# A minibinder against a UvrD-like helicase C-terminal domain

The surface this binder covers has two adjoining parts: a largely hydrophobic groove between a helix and a β-sheet, and the exposed edge of that sheet. The target is a UvrD-like helicase C-terminal domain-containing protein from Pseudomonadota.

Target sequence: MTPHEIGVFVRSEAELERARAVVTQSGCPCKWLDAHVETRHGHLSIGTMHLAKGLEFRAVAVMACDDEVIPSQSRIETVTEDSDLEEVYNTERHLLYVACTRARDHLMVSGVEPASEFLDDLEPVR

Starting binder, 84 residues: QKISLKNLSPEKILSLFKEVIGKKPKVQEVEIEEDLDSEENENIFLAGALRLLLSLVEEGSSSSSGKQMTRFKSKGVTNIMISN

The two are predicted to dock like this:
Amino acid sequence: MTPHEIGVFVRSEAELERARAVVTQSGCPCKWLDAHVETRHGHLSIGTMHLAKGLEFRAVAVMACDDEVIPSQSRIETVTEDSDLEEVYNTERHLLYVACTRARDHLMVSGVEPASEFLDDLEPVR
Amino acid sequence: QKISLKNLSPEKILSLFKEVIGKKPKVQEVEIEEDLDSEENENIFLAGALRLLLSLVEEGSSSSSGKQMTRFKSKGVTNIMISN
Repeated sequence: MTPHEIGVFVRSEAELERARAVVTQSGCPCKWLDAHVETRHGHLSIGTMHLAKGLEFRAVAVMACDDEVIPSQSRIETVTEDSDLEEVYNTERHLLYVACTRARDHLMVSGVEPASEFLDDLEPVR
Repeated sequence: QKISLKNLSPEKILSLFKEVIGKKPKVQEVEIEEDLDSEENENIFLAGALRLLLSLVEEGSSSSSGKQMTRFKSKGVTNIMISN
């Protein structure tokens, strides 16, 4: 029983319920990560991407990577200049990168269509 | 390659995913014939994928032949699996 070797991450608190529903359907015990960022033996960890730094898992599932979820639509909508927009995109890509690199062995990334354009960054180059 | 997921359960989905991953091409794309555009079906599909992830960890599986990437595509959900 190794659910504690798995971390599940979403972009924001608004997507946590979506991840919980999937974890519930899978039958795994889970623990919410909070400011203390502590794992629990026998429990899969669920949290937002901001909490992923400093943790390490054998496997990571990054979920709810929808077009309107990442990059964060609310941050995009507050931008008034093109240079600020590029910075938002770069920061959002970095959050995804940090979450994905917490995985030592296996990574899963999913999105409900239309999925985030960031998922195209995972495609192999020919 | 196309896969039908009629009468979905996480266990059936896990079995199909294991079969697909077991073929071990370095990069593959798998088309899911069903439209996974209902919340219930999306959750069941992803629960199966999460069970696959757990199974890979519990078996101690690491790819010794290098990285493997599998993309599962449907009209409702995209799911990408990457293993070292």

Nothing here has been assayed, so every structure and every effect on binding is a prediction.

The binder lays its second helix in the groove, between target V22, V23 and S26 on one side and A59, A61 and M108 on the other. Its fourth strand and flanking loops pair with the target backbone from D105 to E113. Each candidate is made from the best design so far, and its mutations are kept only if it improves on that design.

## The groove helix and the loop beyond it

We begin with V to Y at position 57 and S to A at position 62. Binder V57 rests against target E5 and R58, with a backbone hydrogen bond to R58, while S62 has no lasting contact. The prediction: a far worse binder. No reliable placement emerges for it. Tyrosine may be too large for the valine's site, though the two mutations cannot be separated.

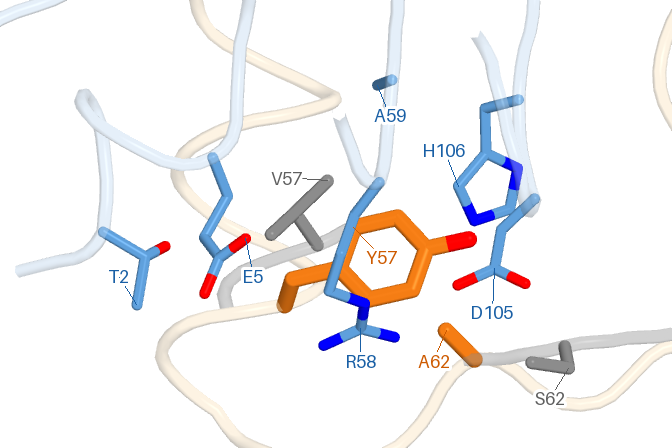
V to Y at position 57 and S to A at position 62, overlaid on the earlier pose near target E5, R58 and H106, with old side chains gray, new ones orange and target residues blue. Dashes in these pictures mark polar contacts in a single prediction; the text goes by what most predictions agree on, which may be fewer bonds.

Next is K to R at position 67, a loop residue with no regular partner on the target. We'd expect binding on par with the starting design's. The arginine grazes target L122, and binder L53 loses contact with target H106. Exchanging positive side chains at the periphery seems to matter little here.

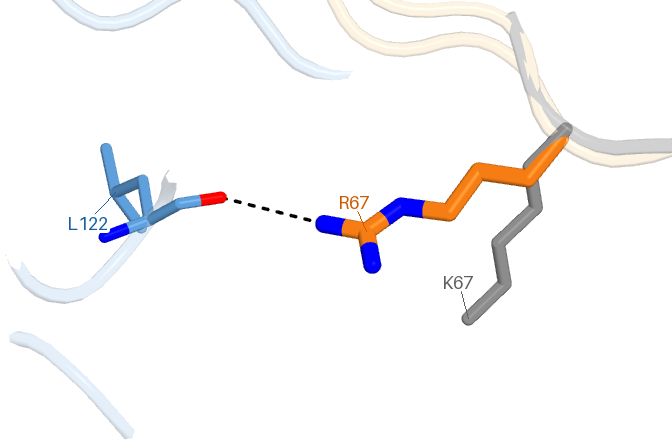
K to R at position 67, with target L122.

Consider L to P at position 53 with S to H at position 83. Binder L53 sits on target A59, A61, H106 and M108, and S83 hydrogen-bonds to the same H106. The pair badly hurts predicted binding, leaving no trustworthy pose. Proline lacks the amide hydrogen a helix needs, which makes it the natural suspect, but the histidine may contribute.

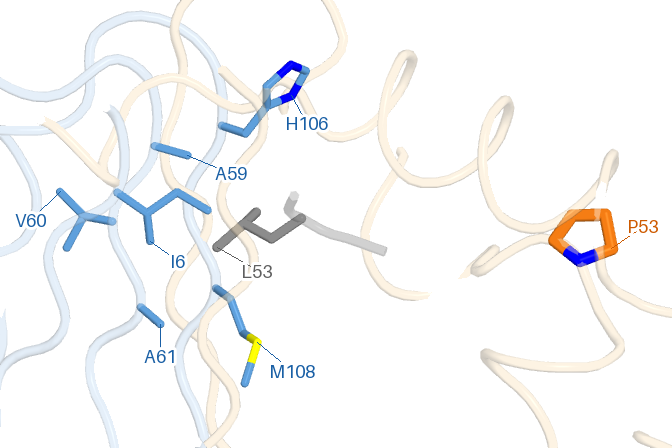
L to P at position 53, overlaid on the earlier pose beside target A59, A61, H106 and M108.

S to E at position 61 changes a loop residue that makes a backbone hydrogen bond to target H106. With it, the modelled binder grips about the same. The glutamate only brushes target R58 and H106, so that bond appears dispensable.

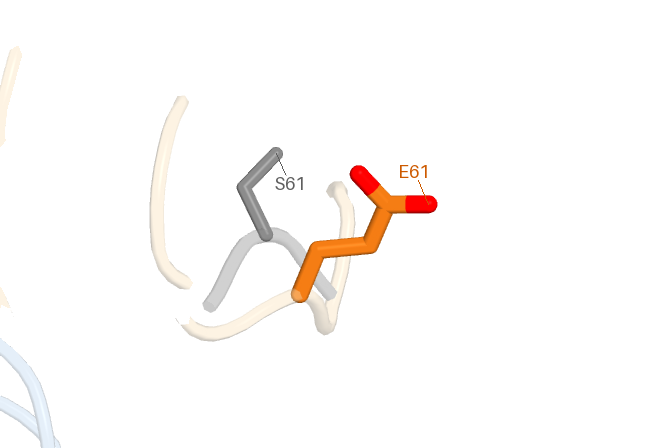
S to E at position 61, with no target residue close enough to draw.

Back in the helix, we have L to P at position 46 and L to V at position 50. Binder L46 touches target V22, while L50 reaches target V23, S26, L44 and M63. This candidate is predicted to bind far more loosely, and its position on the target is uncertain. Proline could distort the helix and valine could underfill the groove; either or both may be responsible.

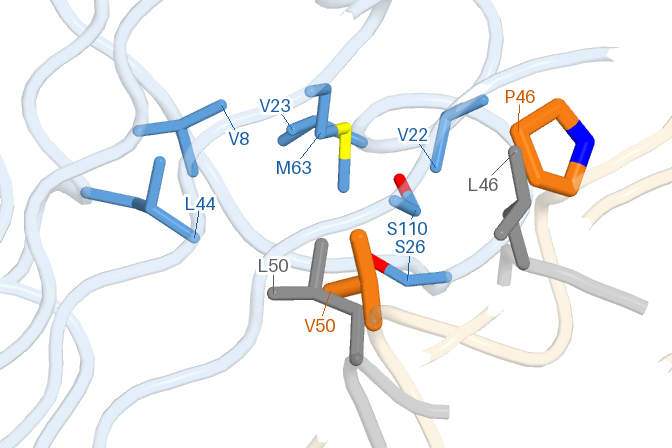
L to P at position 46 and L to V at position 50, with target V22, V23, S26, L44 and M63.

L to W at position 53 comes with L to M at position 54. The first leucine lies on the target sheet, the second against target P3 and I6. With both applied, computed binding is greatly reduced. The tryptophan spreads onto target I6, V60 and L107, and the methionine meets I6 and C28. Meanwhile binder A49, L50 and L56 lose their respective contacts with target M108, L44 and H106. The added bulk plausibly disturbs how the helix sits, despite touching more surface.

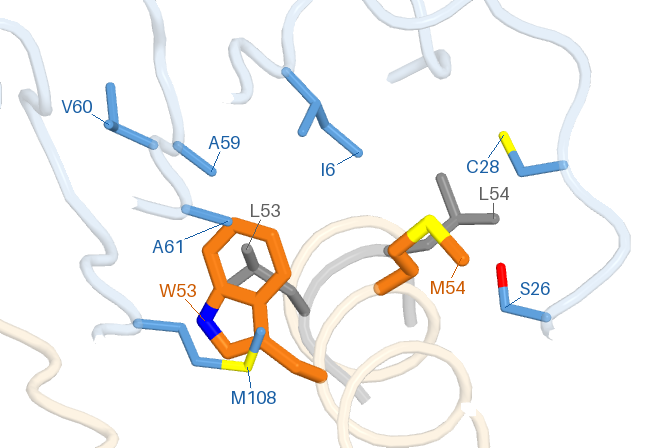
L to W at position 53 and L to M at position 54, with target I6, C28, A59, A61 and M108.

E to I at position 42 replaces a helix glutamate lying against target V112. The prediction: a better binder. Isoleucine touches the same valine, and a nonpolar side chain probably suits that neighbour better than a carboxylate, which prefers water. This becomes the best design so far, and I42 is carried forward.

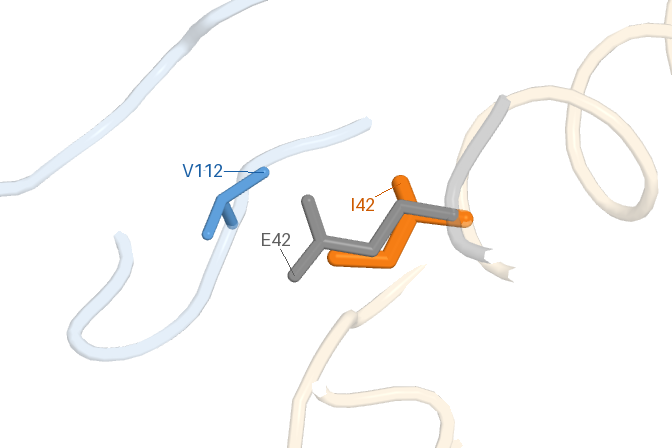
E to I at position 42, with target V112.

On that background come L to V at position 53 and V to N at position 77. Binder L53 spans the target sheet as before, and V77 skims target G111, V112 and E113. We'd expect much weaker binding than the best design so far offers. The new V53 reaches only target M108, and binder G76 and T78 lose their hydrogen bonds to target G111 and E113. An underfilled groove, a loosened strand or both could explain it.

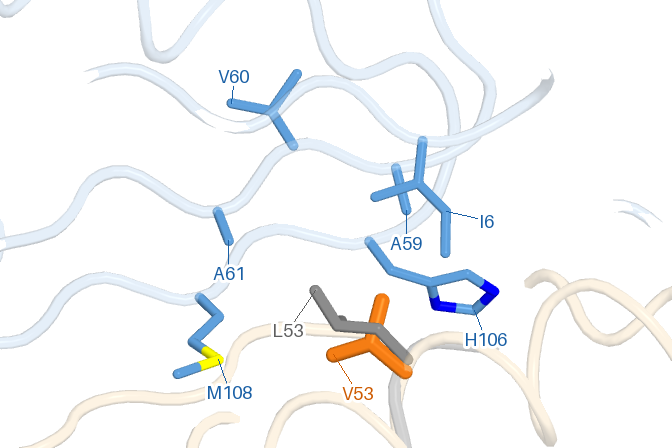
L to V at position 53, with target A59, A61, H106 and M108.

Let's return to K to R at position 67, now alongside I42, where the lysine still has no settled contact. It doesn't appreciably change predicted binding. The arginine finds no steady partner either, which probably explains the indifference.

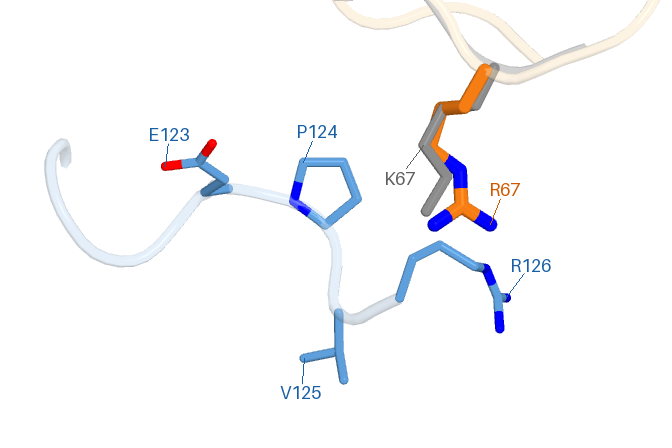
K to R at position 67, with target E123, P124, V125 and R126.

## The sheet edge and the end of the groove

Here I to V at position 42 accompanies I to F at position 80. Binder I42 contacts target V112, while I80 pairs with the backbone of target V109 and leans on L122. The predicted grip is about the same. Valine makes only glancing contact with V112; phenylalanine keeps the old interactions and adds target L119 and E123. Binder T78 loses its hydrogen bond to target E113. Both mutations may be neutral, or they may offset each other.

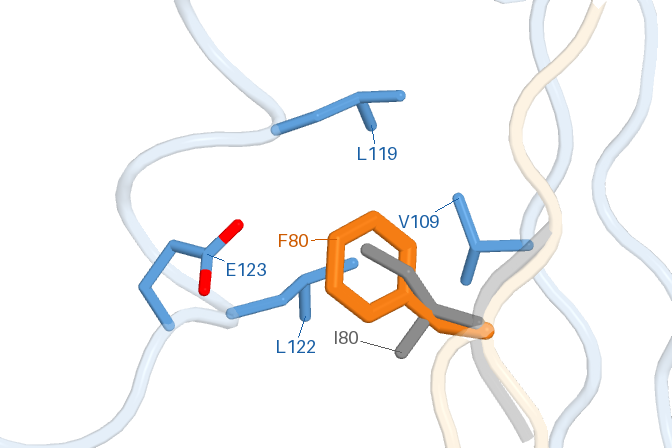
I to F at position 80, with target V109, L119, L122 and E123.

T to R at position 78 alters a strand residue that pairs with the backbone of target G111 and hydrogen-bonds to E113. This candidate is expected to bind much like the best design so far. Arginine preserves the pairing, forms salt bridges with target E113 and D120, and touches L119, while binder L53 slips off target H106. Such salt bridges may barely repay the cost of shedding water and ordering a long side chain.

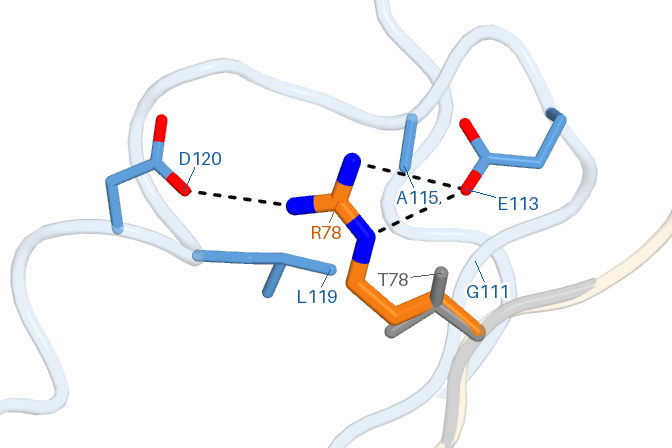
T to R at position 78, with target G111, E113, L119 and D120.

In the groove, L to Y at position 54 replaces the leucine against target P3 and I6. Modelled binding is maintained. Tyrosine lies among target I6, S26, C28 and L44 and hydrogen-bonds to S26, but binder L50 gives up target L44 and binder V57 gives up target E5. It looks like an even trade.

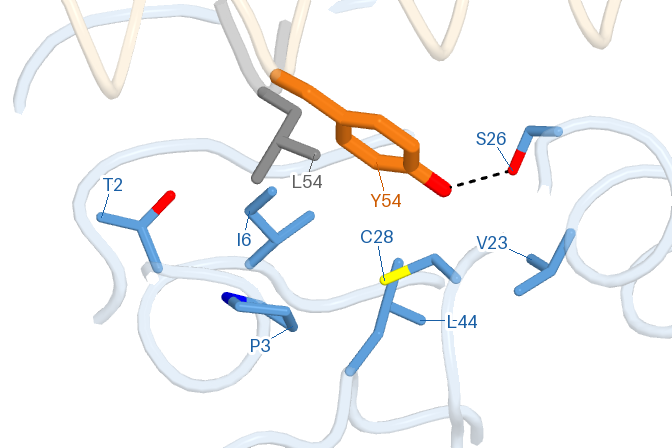
L to Y at position 54, with target P3, I6, S26, C28 and L44.

E to D at position 58 shortens a helix residue that hydrogen-bonds to the backbone of target T2. The prediction: essentially no change in binding. Aspartate keeps that bond, also bonds to the T2 side chain and touches target M1. Either carboxylate seems able to do the job.

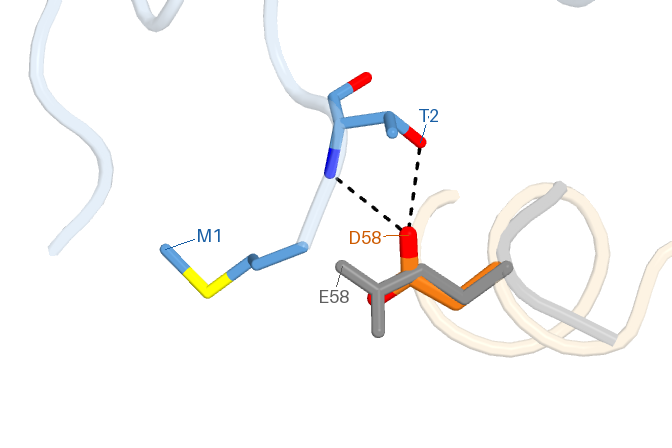
E to D at position 58, with target M1 and T2.

N to W at position 79 changes a strand residue nestled against target M108 and S110. For this candidate we'd expect weaker binding than for the best design so far. Tryptophan keeps M108 but loses S110, and binder M81 shifts from target M108 to H106. The large ring probably crowds the packing along the strand.

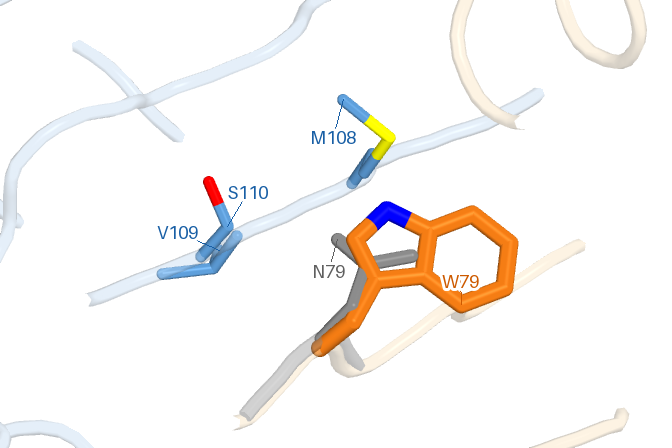
N to W at position 79, with target M108, V109 and S110.

Now take V to Q at position 57 with E to S at position 58. The valine contacts target E5 and R58, and the glutamate holds the backbone of target T2. Together the mutations hurt predicted binding. Glutamine instead makes a backbone hydrogen bond to target H106, and serine bonds to target D105. Binder L50 loses target M63 and binder L53 loses target A61, suggesting a shifted helix, though neither mutation can be singled out.

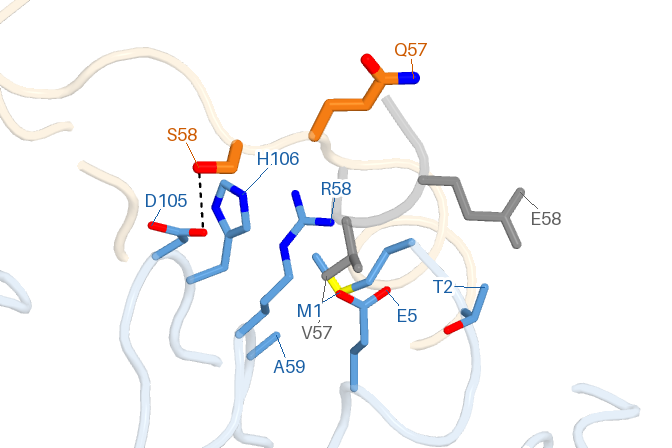
V to Q at position 57 and E to S at position 58, with target T2, E5, R58, D105 and H106.

## The rim of the interface

I to T at position 44 is combined with K to R at position 67. The isoleucine lies against target Q25, and the lysine has no stable contact. With these, the binder is predicted to grip better. Threonine hydrogen-bonds to Q25, binder R51 gains a bond to that residue's backbone, and the new arginine brushes target L122. Binder L50 loses target M63, and binder T78 its bond to target E113.

Since R67 alone was neutral on this background, the likely difference is a polar partner for the glutamine, although threonine is untested without the arginine. Both mutations join I42 in the new best design so far.

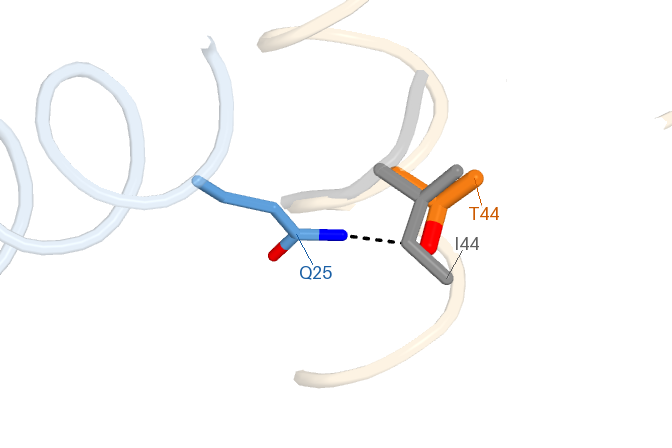
I to T at position 44, with target Q25.

R to V at position 67 then replaces the arginine that lightly touches target L122. This candidate is predicted to bind more loosely. Valine has no persistent contact, and binder R51 loses its bond to target Q25, although binder L50 regains target M63. So faint a local contact hardly explains the result; perhaps the loop prefers a flexible, charged residue to a β-branched one.

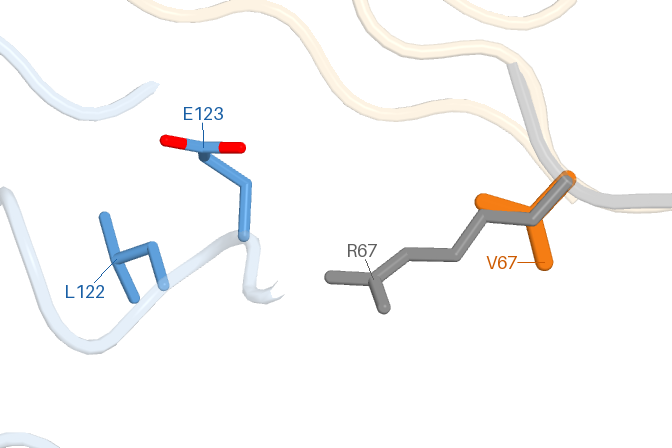
R to V at position 67, with target L122 and E123.

E to T at position 58 replaces a glutamate that here touches target M1 and hydrogen-bonds to the backbone of T2. With this mutation, computed binding is reduced. Threonine retains the M1 contact but loses the bond, which fits the idea that the carboxylate shared by glutamate and aspartate is what matters.

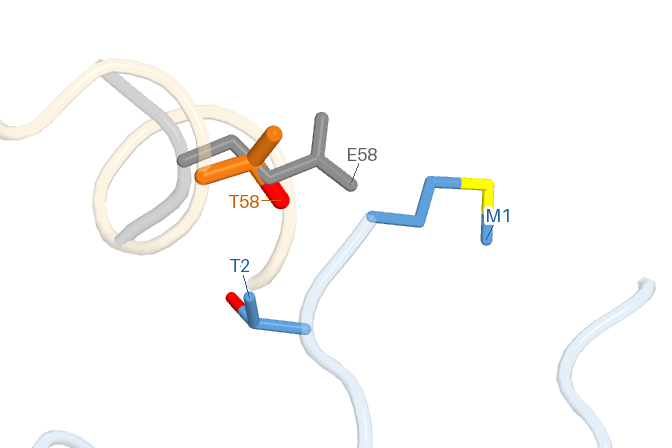
E to T at position 58, with target M1 and T2.

## The interface as a whole

The best design overall carries E to I at position 42, I to T at position 44 and K to R at position 67. It is predicted to bind far better than the starting design, with a confidently modelled interface.

Final sequence: QKISLKNLSPEKILSLFKEVIGKKPKVQEVEIEEDLDSEENINTFLAGALRLLLSLVEEGSSSSSGRQMTRFKSKGVTNIMISN

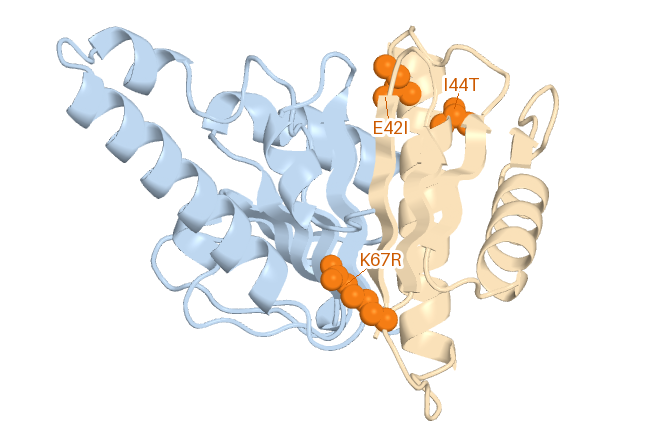
The whole final complex, with the target pale blue, the binder pale orange and side chains that differ from the start as orange spheres.

The predictions favor a helix that fills the groove with leucines at binder positions 46, 50 and 53, followed by a compact valine at 57. Every candidate altering these fares worse, though always with a second mutation present. Position 54 accepts tyrosine as well as leucine. Along the sheet edge, binder positions 76, 78, 80, 82 and 84 supply backbone pairing, with isoleucine, or apparently phenylalanine, at 80 covering target L122.

The predicted gains lie at the margins, in matching the local chemistry: a hydrophobic residue at binder position 42 for target V112, and a small hydrogen-bonding one at 44 for target Q25. The predictions also favor an acidic residue at 58 for the backbone of target T2, and arginine over valine at 67. They disfavor proline in the helix, a much larger or smaller residue at 53, and a bulky ring at 79, and they show no clear reward for extra salt bridges from position 78.